# Reading a nanobody interface on a bAvd-like protein

The starting design was a 121-residue nanobody modelled against a largely helical surface of a bAvd-like domain-containing protein from Desulfobacterales. All structures here were computed, and every change in binding is a prediction rather than a measurement.

Target sequence: MTLQTGDIHALTRVYDLLLWIIPVLEKYPKTQKFLLADRIETGLLDIQDLLLQAVYTKQKLQALHQSNMRLEQIRFLIRLSKDLRFLGLKQYEHASGRVDEIGREIGGWIRHCRGRETQ

Starting nanobody: DVQLQESGGGSVQAGGSLTLSCTASGLNFRFNILGWYRQAPGKERELIATISARGKPIYKDSVQGRFIITRDNTGDNTKSTVTLQMNRLKPEDTAVYYCNTLIVLYLRFTWGQGTRVTVSS

Co-folded model of the target and the binder:
Amino acid sequence: MTLQTGDIHALTRVYDLLLWIIPVLEKYPKTQKFLLADRIETGLLDIQDLLLQAVYTKQKLQALHQSNMRLEQIRFLIRLSKDLRFLGLKQYEHASGRVDEIGREIGGWIRHCRGRETQ
Amino acid sequence: DVQLQESGGGSVQAGGSLTLSCTASGLNFRFNILGWYRQAPGKERELIATISARGKPIYKDSVQGRFIITRDNTGDNTKSTVTLQMNRLKPEDTAVYYCNTLIVLYLRFTWGQGTRVTVSS
Repeated sequence: MTLQTGDIHALTRVYDLLLWIIPVLEKYPKTQKFLLADRIETGLLDIQDLLLQAVYTKQKLQALHQSNMRLEQIRFLIRLSKDLRFLGLKQYEHASGRVDEIGREIGGWIRHCRGRETQ
Repeated sequence: DVQLQESGGGSVQAGGSLTLSCTASGLNFRFNILGWYRQAPGKERELIATISARGKPIYKDSVQGRFIITRDNTGDNTKSTVTLQMNRLKPEDTAVYYCNTLIVLYLRFTWGQGTRVTVSS
């Protein structure tokens, strides 16, 4: 089985977001690291696992839809981080943009799978 | 610089076992995915097993149940050792085996030398 370009793009976007966001999450107040920061990091790792599962299975849509649901949870937690002032406005906008990129890659992947399924 | 070095290849009779090892450095291995690929003579390189950053493995059907992938990172996550235990080997498993990270496959670095596995009937 060979990886497709779209598969690599989504996985790369998640990895790049992890690299950027982890140092930011480490600056959260200690009381919030285990409740909020850890959930964001774990959620991104869950998405990585789901995207990898989508590479290997014929039932790609299930894993892709689950990764979308997790991504929306991440989007909510990032917004909460801004509202609690753990992220500045520029950090929030950057993180939100990165989440949007991941969402577009997953969405494109879903549309590709649906196109092949209806044919 | 990403450095990947495979070892543990050799010749074995069908039904035998081999353990491959890969030492990886040059990335933050807390977040990366590692995999084993193989290339048989005259064939394209194929992905046979992966292990996620959290240690969750996924296998190609042809090796499921026979191969076991594991990983162990250094405490600072600057290095990782990835192991492929290959059991009940078949002649069709004969190939050069490579480890690599899925995130930077073909985009950022070349493949290493690989380690040759030969399974005799």

Numbering runs sequentially along each chain, without an antibody scheme. The binder's CDR1 set F31 against target Y15, L18, L19 and I22, while CDR3 also reached Y15. CDR2 lay along the target helix carrying L45, D46, D49, L52 and Y56. Each variant was built on and compared with the parent sequence, meaning the best design up to that point.

## Around the CDR1 and CDR3 loops

N28F/P57A probably left the binder holding the target less tightly. Neither original residue, in CDR1 and CDR2 respectively, had a steady target contact, and the variant could not be placed reliably. A bulky ring or the loss of proline's rigidity may have disturbed a loop, but the two effects could not be separated.

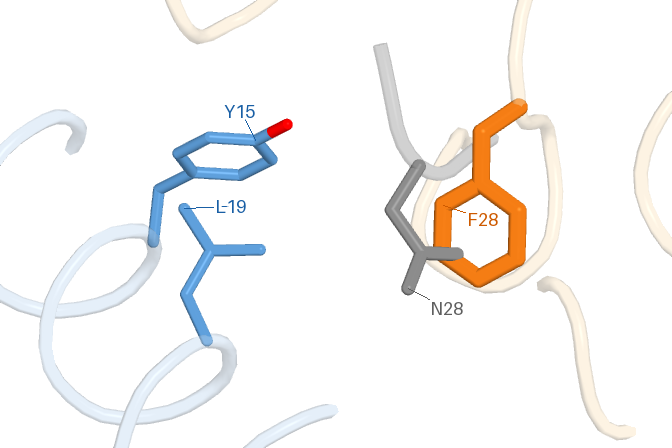
N28F near target Y15 and L19, with the old side chain in gray, the new one in orange and target residues in blue. Dashes in these pictures mark polar contacts in a single prediction; the text counts only contacts that most of the models share.

The predicted consequence of L105I was preserved binding. Neither side chain made lasting contact with the target from this CDR3 position, so moving a branch point plausibly mattered little. The parent sequence stayed as it was.

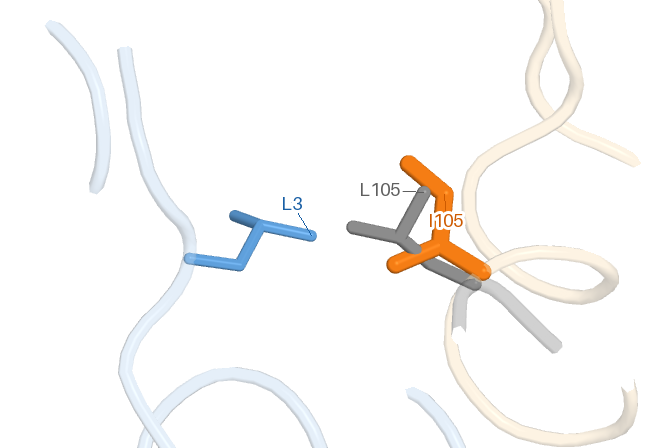
L105I, shown with target L3.

With I103R, the binder was expected to bind less readily. The CDR3 isoleucine had rested against target Y15, whereas the arginine variant had no dependable binding geometry. A long, charged group may have been a poor substitute for a compact hydrophobic one beside that ring.

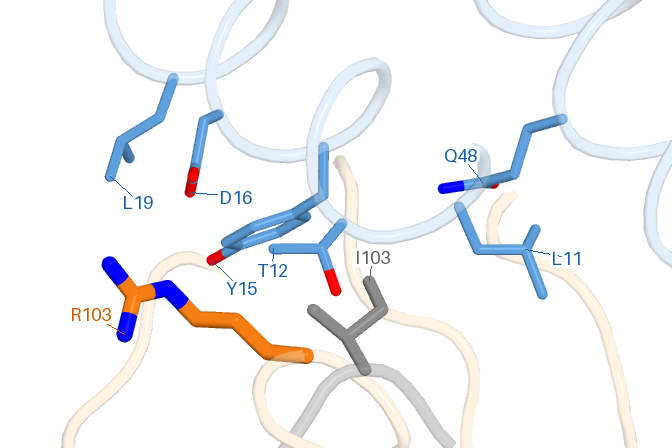
I103R among target L11, T12, Y15, D16, L19 and Q48.

For N32K, the computed call on binding was unfavorable. This CDR1 asparagine had also leaned on target Y15, and with lysine the placement became uncertain. As at binder position 103, the surroundings of the tyrosine seemed unwelcoming to a long, positive side chain.

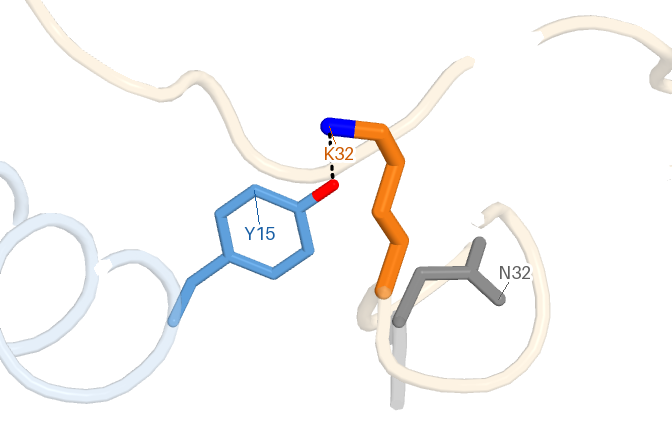
N32K beside target Y15.

## CDR2 and the target's acidic residues

R54I probably left the binder gripping the target far less tightly. The CDR2 arginine had lain against target L45 and formed salt bridges with D46 and D49. No reliable complex emerged with isoleucine, which lacks the charge, is shorter and branches right beside the backbone.

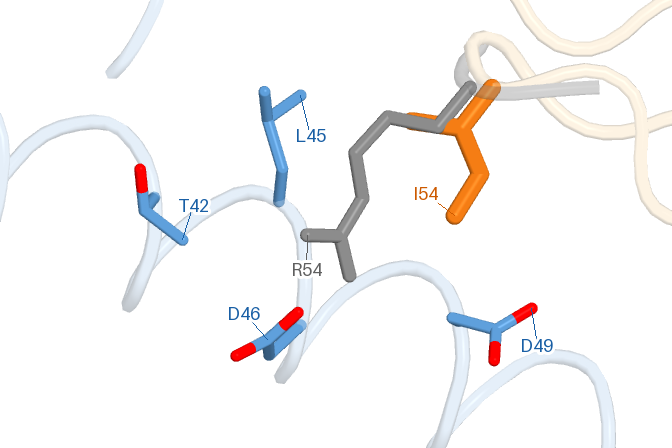
R54I with target T42, L45, D46 and D49.

R54N had weakened binding as its predicted consequence, and its docking was likewise unresolved. Asparagine can donate hydrogen bonds to carboxylates, but it was probably too short to reproduce arginine's reach over target L45 toward the aspartates.

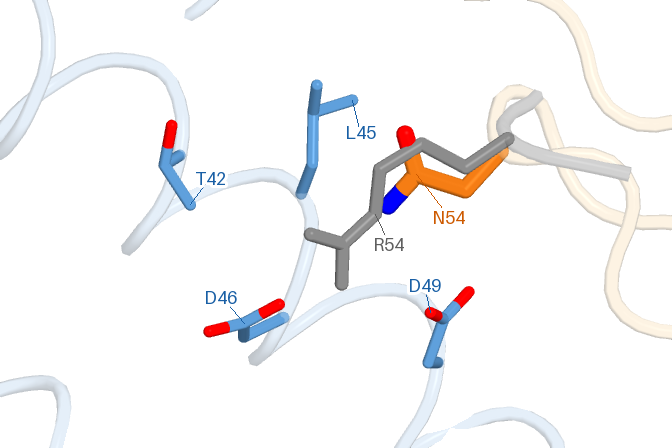
R54N alongside target T42, L45, D46 and D49.

Carrying A53L, the binder was modelled as binding less readily. The CDR2 alanine had only grazed target L45 and Q48, and the leucine variant found no convincing position. Leucine's forked end may have fitted that gap badly, although no trustworthy contacts were available to confirm it.

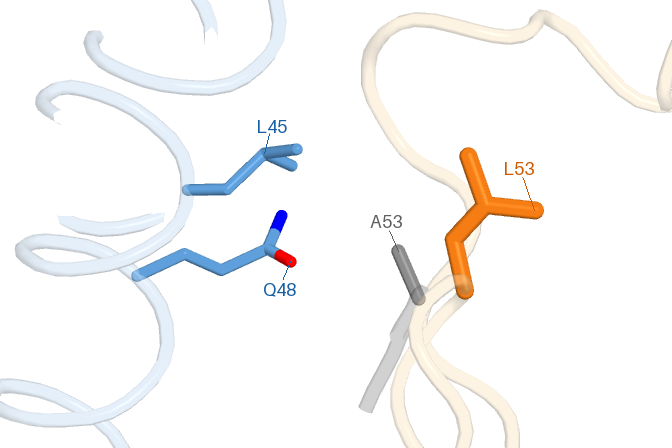
A53L near target L45 and Q48, with the variant laid onto the earlier design's pose.

R30S was judged unfavorable for predicted binding. The arginine, back in CDR1, had formed a salt bridge with target E41, and the serine variant could not be docked with confidence. Serine has neither the length nor the charge for that pairing, which likely explained the decline.

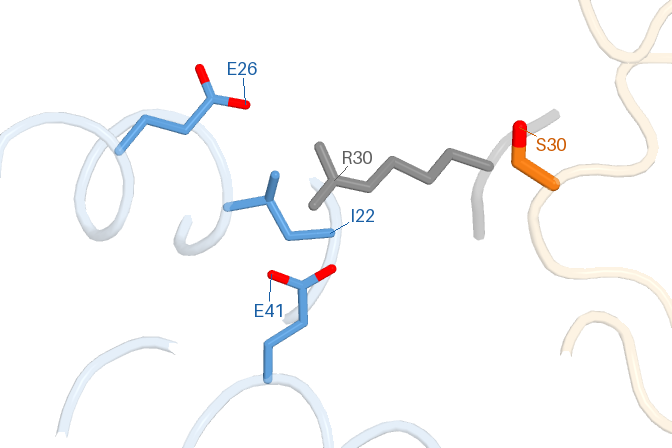
R30S with target I22, E26 and E41.

R54M probably left the binder holding on about as tightly. Methionine gave up the salt bridges but still lay against target L45 and also touched D46. Set beside the isoleucine and asparagine results, this suggested that a long, flexible, unbranched chain mattered more than charge. The parent sequence kept arginine.

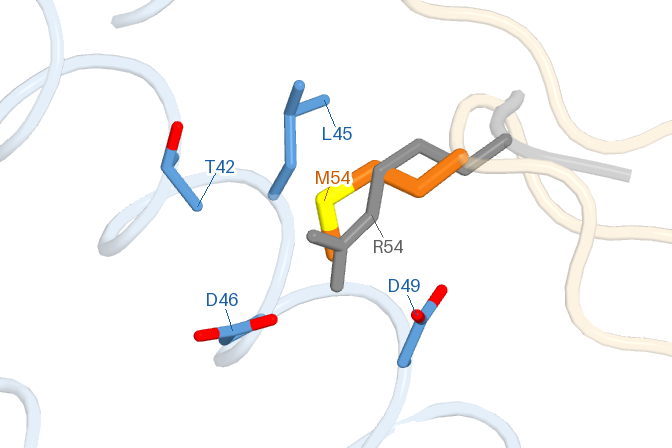
R54M against target T42, L45, D46 and D49.

The expected result of R54G was weakened binding, with no well-defined complex. Glycine removed the whole side chain that had covered target L45 and may also have loosened the loop. That fitted a need for reach, though it did not explain why isoleucine had fared worse still.

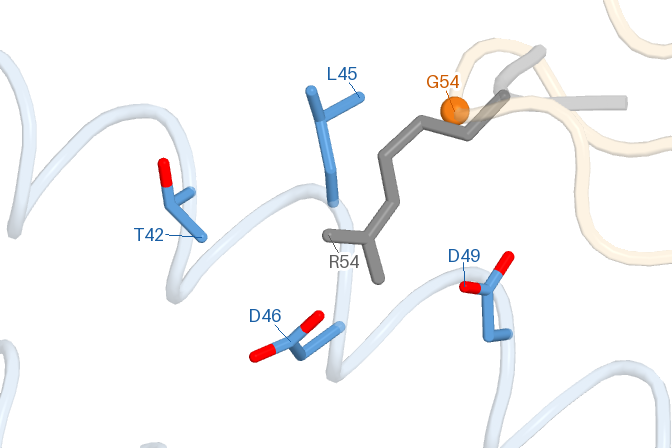
R54G, shown with target T42, L45, D46 and D49.

## CDR3 and the surface around target L52

With L107D, the binder was predicted to bind the target far more readily, and this variant became the parent sequence. Neither leucine nor aspartate at this CDR3 position touched the target steadily. Elsewhere, binder N28 gained a backbone hydrogen bond to target Y15 and contact with L19, and framework L47 formed a backbone-to-backbone hydrogen bond with target M1. Binder S52 lost its hydrogen bond to target D49.

The effect therefore looked indirect. Replacing a greasy side chain with a water-loving one may have changed how the loop sat, but the local contacts offered no explanation.

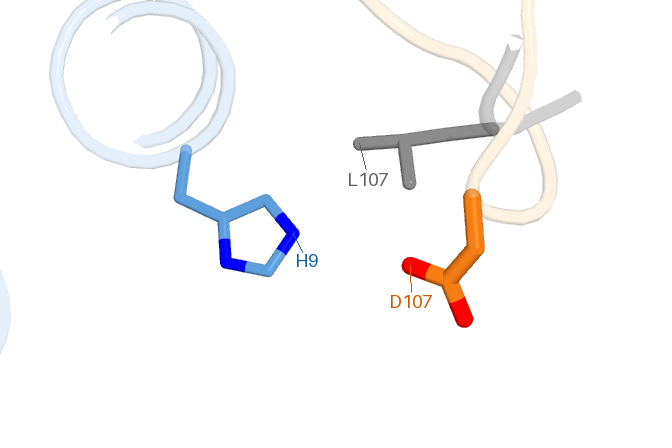
L107D with target H9, with the old binder laid onto the new pose.

The computed verdict on I58F was favorable for binding, and the edit was carried forward. In the parent sequence, this CDR2 isoleucine had touched target L52 and Y56. Phenylalanine kept those contacts and extended to D49 and Q53, so its broad, flat ring plausibly covered the helix better. Binder S52 also recovered its hydrogen bond to target D49, binder A53 gained a backbone hydrogen bond to target Q48, and binder E46 bonded to the backbone of target M1.

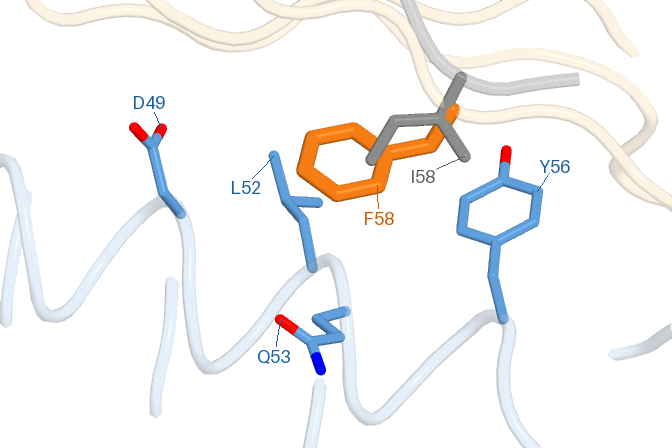
I58F against target D49, L52, Q53 and Y56.

N32L/A53M probably left binding about as tight as before, and the pair was not kept. Binder L32 still met target Y15, while M53 retained the backbone bond to target Q48 and added contact with L45. Binder L105 reached target Y15, but F31 lost touch with Y15 and L18, and binder R30 lost its salt bridge to target E41. Gains and losses may have cancelled. Methionine's flexibility might have suited position 53 better than leucine's shape, but the partner edit and changed parent sequence clouded that comparison.

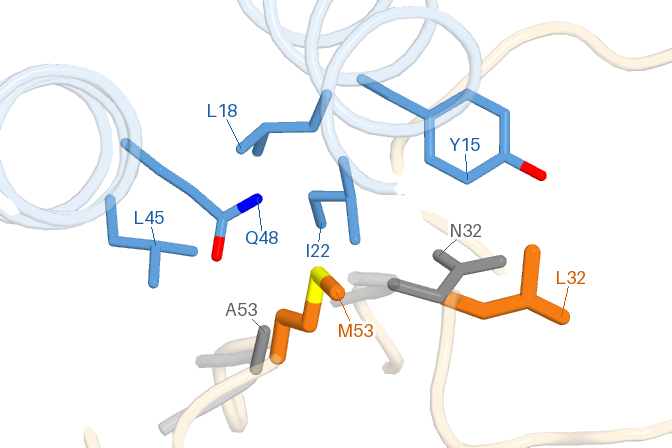
N32L/A53M with target Y15, L18, I22, L45 and Q48.

The predicted consequence of F58K was greatly weakened binding. Lysine still touched target Q53 and Y56 but no longer covered D49 or L52. Binder K56 gained a salt bridge to target D49 and binder L47 shifted from target Y56 to M1, while binder I33 lost target L11 and binder E46 lost its bond to M1. The new charge pair apparently could not make up for the lost hydrophobic cover.

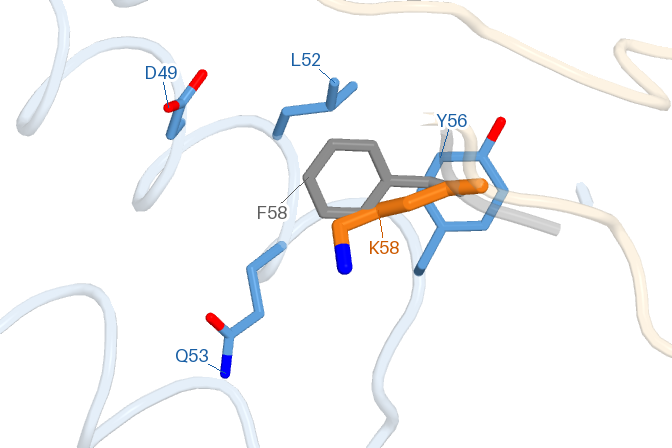
F58K beside target D49, L52, Q53 and Y56.

Given S52K/F109Y, the binder was expected to bind far less readily. The CDR2 serine had hydrogen-bonded to target D49. Lysine instead bonded to the backbone of target L45 and pressed against Q48, D49 and L52. In CDR3, F109 had brushed target I8, whereas tyrosine made no steady contact.

Binder A53 lost its bond to target Q48, binder I33 its contact with target L11, and binder E46 its bond to target M1. Crowding by lysine was a plausible cause, but neither edit was tested alone.

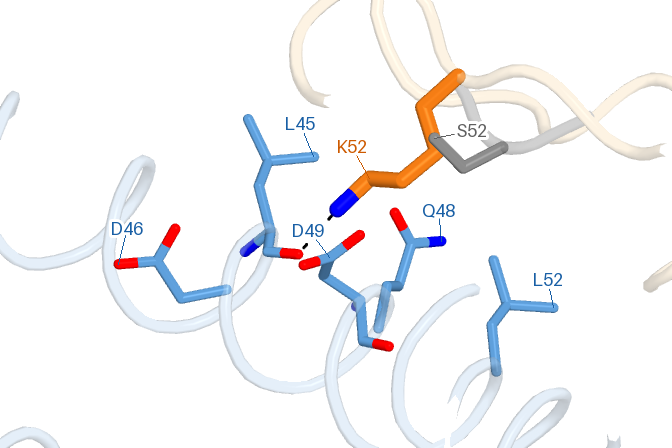
S52K among target L45, D46, Q48, D49 and L52.

F109L came out neutral for predicted binding and was not adopted. The faint contact with target I8 disappeared, as did the bond from binder E46 to target M1. Neither seemed essential, which hinted that the lysine had been the larger problem in the preceding pair, although leucine is no exact stand-in for tyrosine.

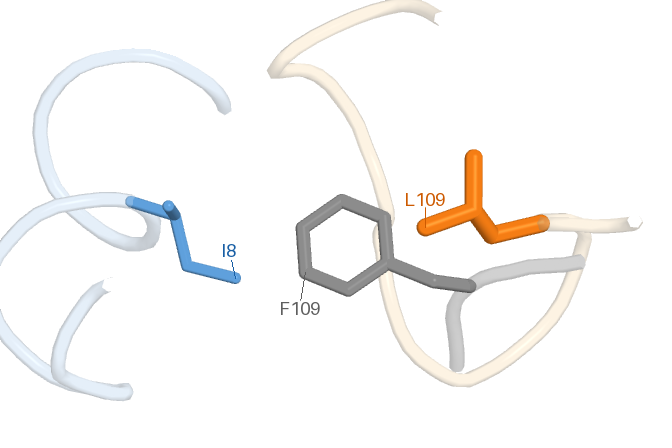
F109L near target I8.

## The target's Y15 helix

N28T probably left the binder attached less tightly. In the parent sequence, this CDR1 asparagine now rested against target L19, a contact threonine did not maintain. Binder I33 also lost target L11, and binder E46 and L47 lost their hydrogen bonds to target M1. Asparagine accommodates backbone turns that a beta-branched residue resists, so it may have been supporting the loop's shape.

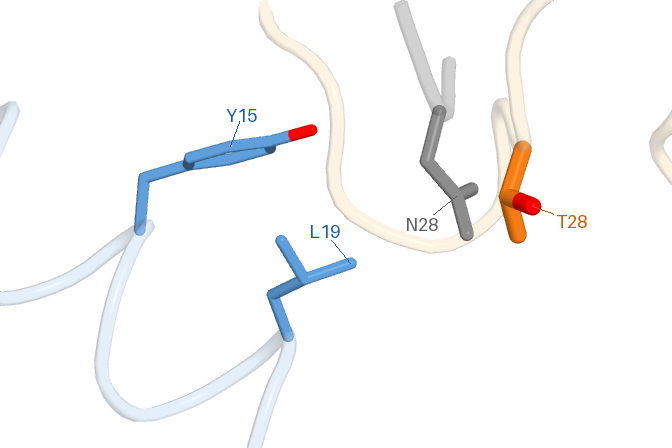
N28T with target Y15 and L19.

The modelled consequence of F31A/N32A was strengthened binding, and both edits entered the parent sequence. Binder A31 gave up the ring's contacts with target L19 and I22, but kept Y15, L18 and the backbone hydrogen bond to Q48. Binder A32 still touched target Y15. Meanwhile, binder L27 gained contact with target Y15, and binder R30 with target I22. Smaller side chains may have let CDR1 settle so that its other residues shared the surface, though neither alanine could be credited individually.

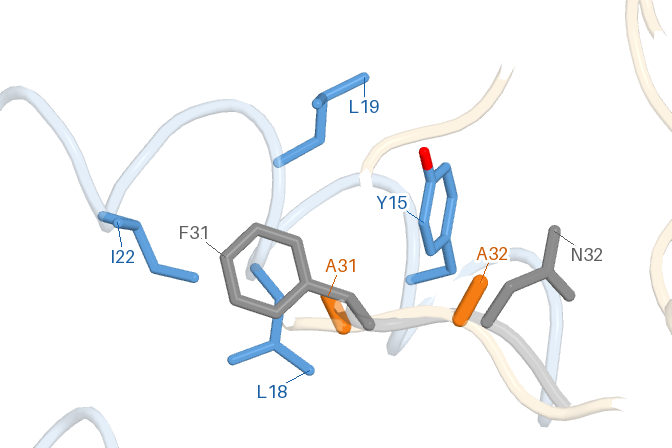
F31A/N32A against target Y15, L18, L19 and I22.

With V104G, the binder was predicted to bind about as before, so valine stayed. This CDR3 residue had touched target I8 and made a backbone hydrogen bond to T12, whereas glycine only skimmed T12. Binder R54 also lost its hydrogen bond to the backbone of target L45. The contacts did not explain why these losses cost so little.

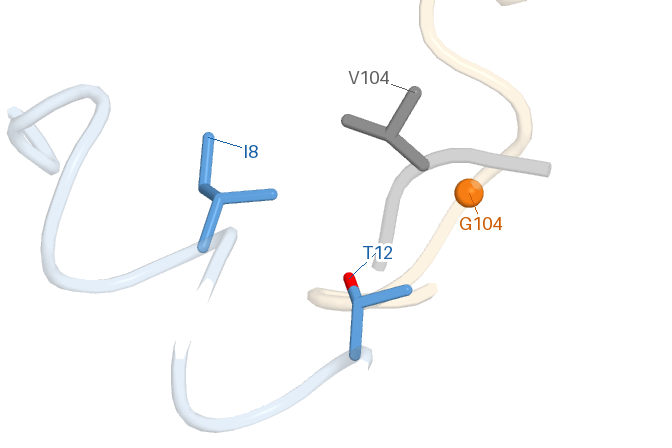
V104G beside target I8 and T12.

## The complete interface

The best design overall was F31A/N32A/I58F/L107D. It had a confidently modelled interface and was predicted to bind far better than the starting nanobody.

Final sequence: DVQLQESGGGSVQAGGSLTLSCTASGLNFRAAILGWYRQAPGKERELIATISARGKPFYKDSVQGRFIITRDNTGDNTKSTVTLQMNRLKPEDTAVYYCNTLIVLYDRFTWGQGTRVTVSS

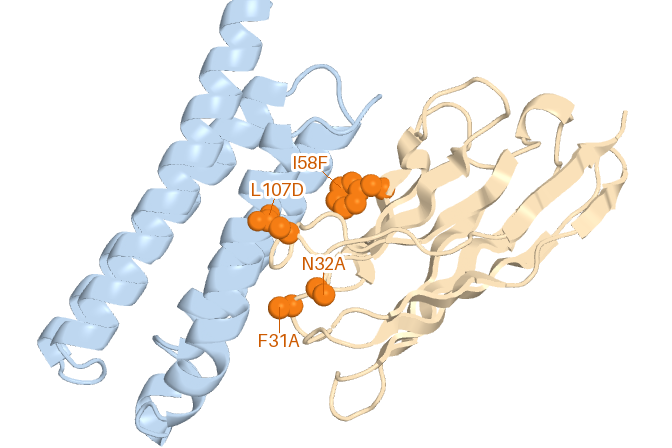
The whole final complex, with the target in pale blue, the binder in pale orange and side chains that differ from the start as orange spheres.

Around target Y15, the predictions favored close, uncharged contact. Binder L27, A31, A32 and I103 all met that ring, with the two small alanines preferred as a pair. Asparagine was favored at binder 28, beside target L19, and arginine at 30, where it ended up bridging target E26 and E41. Binder I33 and L102 added hydrophobic contact with target L11.

On the helix bearing target L52 and Y56, the predictions favored a broad aromatic side chain at binder 58, next to the contacts made by L47 and T50. Binder 54 appeared to need a long, flexible chain over target L45, either arginine or methionine. The small serine at binder 52 supplied a hydrogen bond to target D49, though its role was never isolated. Away from direct contact, aspartate was strongly preferred to leucine at binder 107, while 104, 105 and 109 tolerated the single substitutions tried.

The predictions argued against long, positive side chains at binder 32, 58 and 103, and more tentatively at 52. They also disfavored threonine at 28, serine at 30, leucine at 53, and short or beta-branched residues at 54. Overall, they favored side chains whose shape fitted the target's helices, with charge helping only in particular places.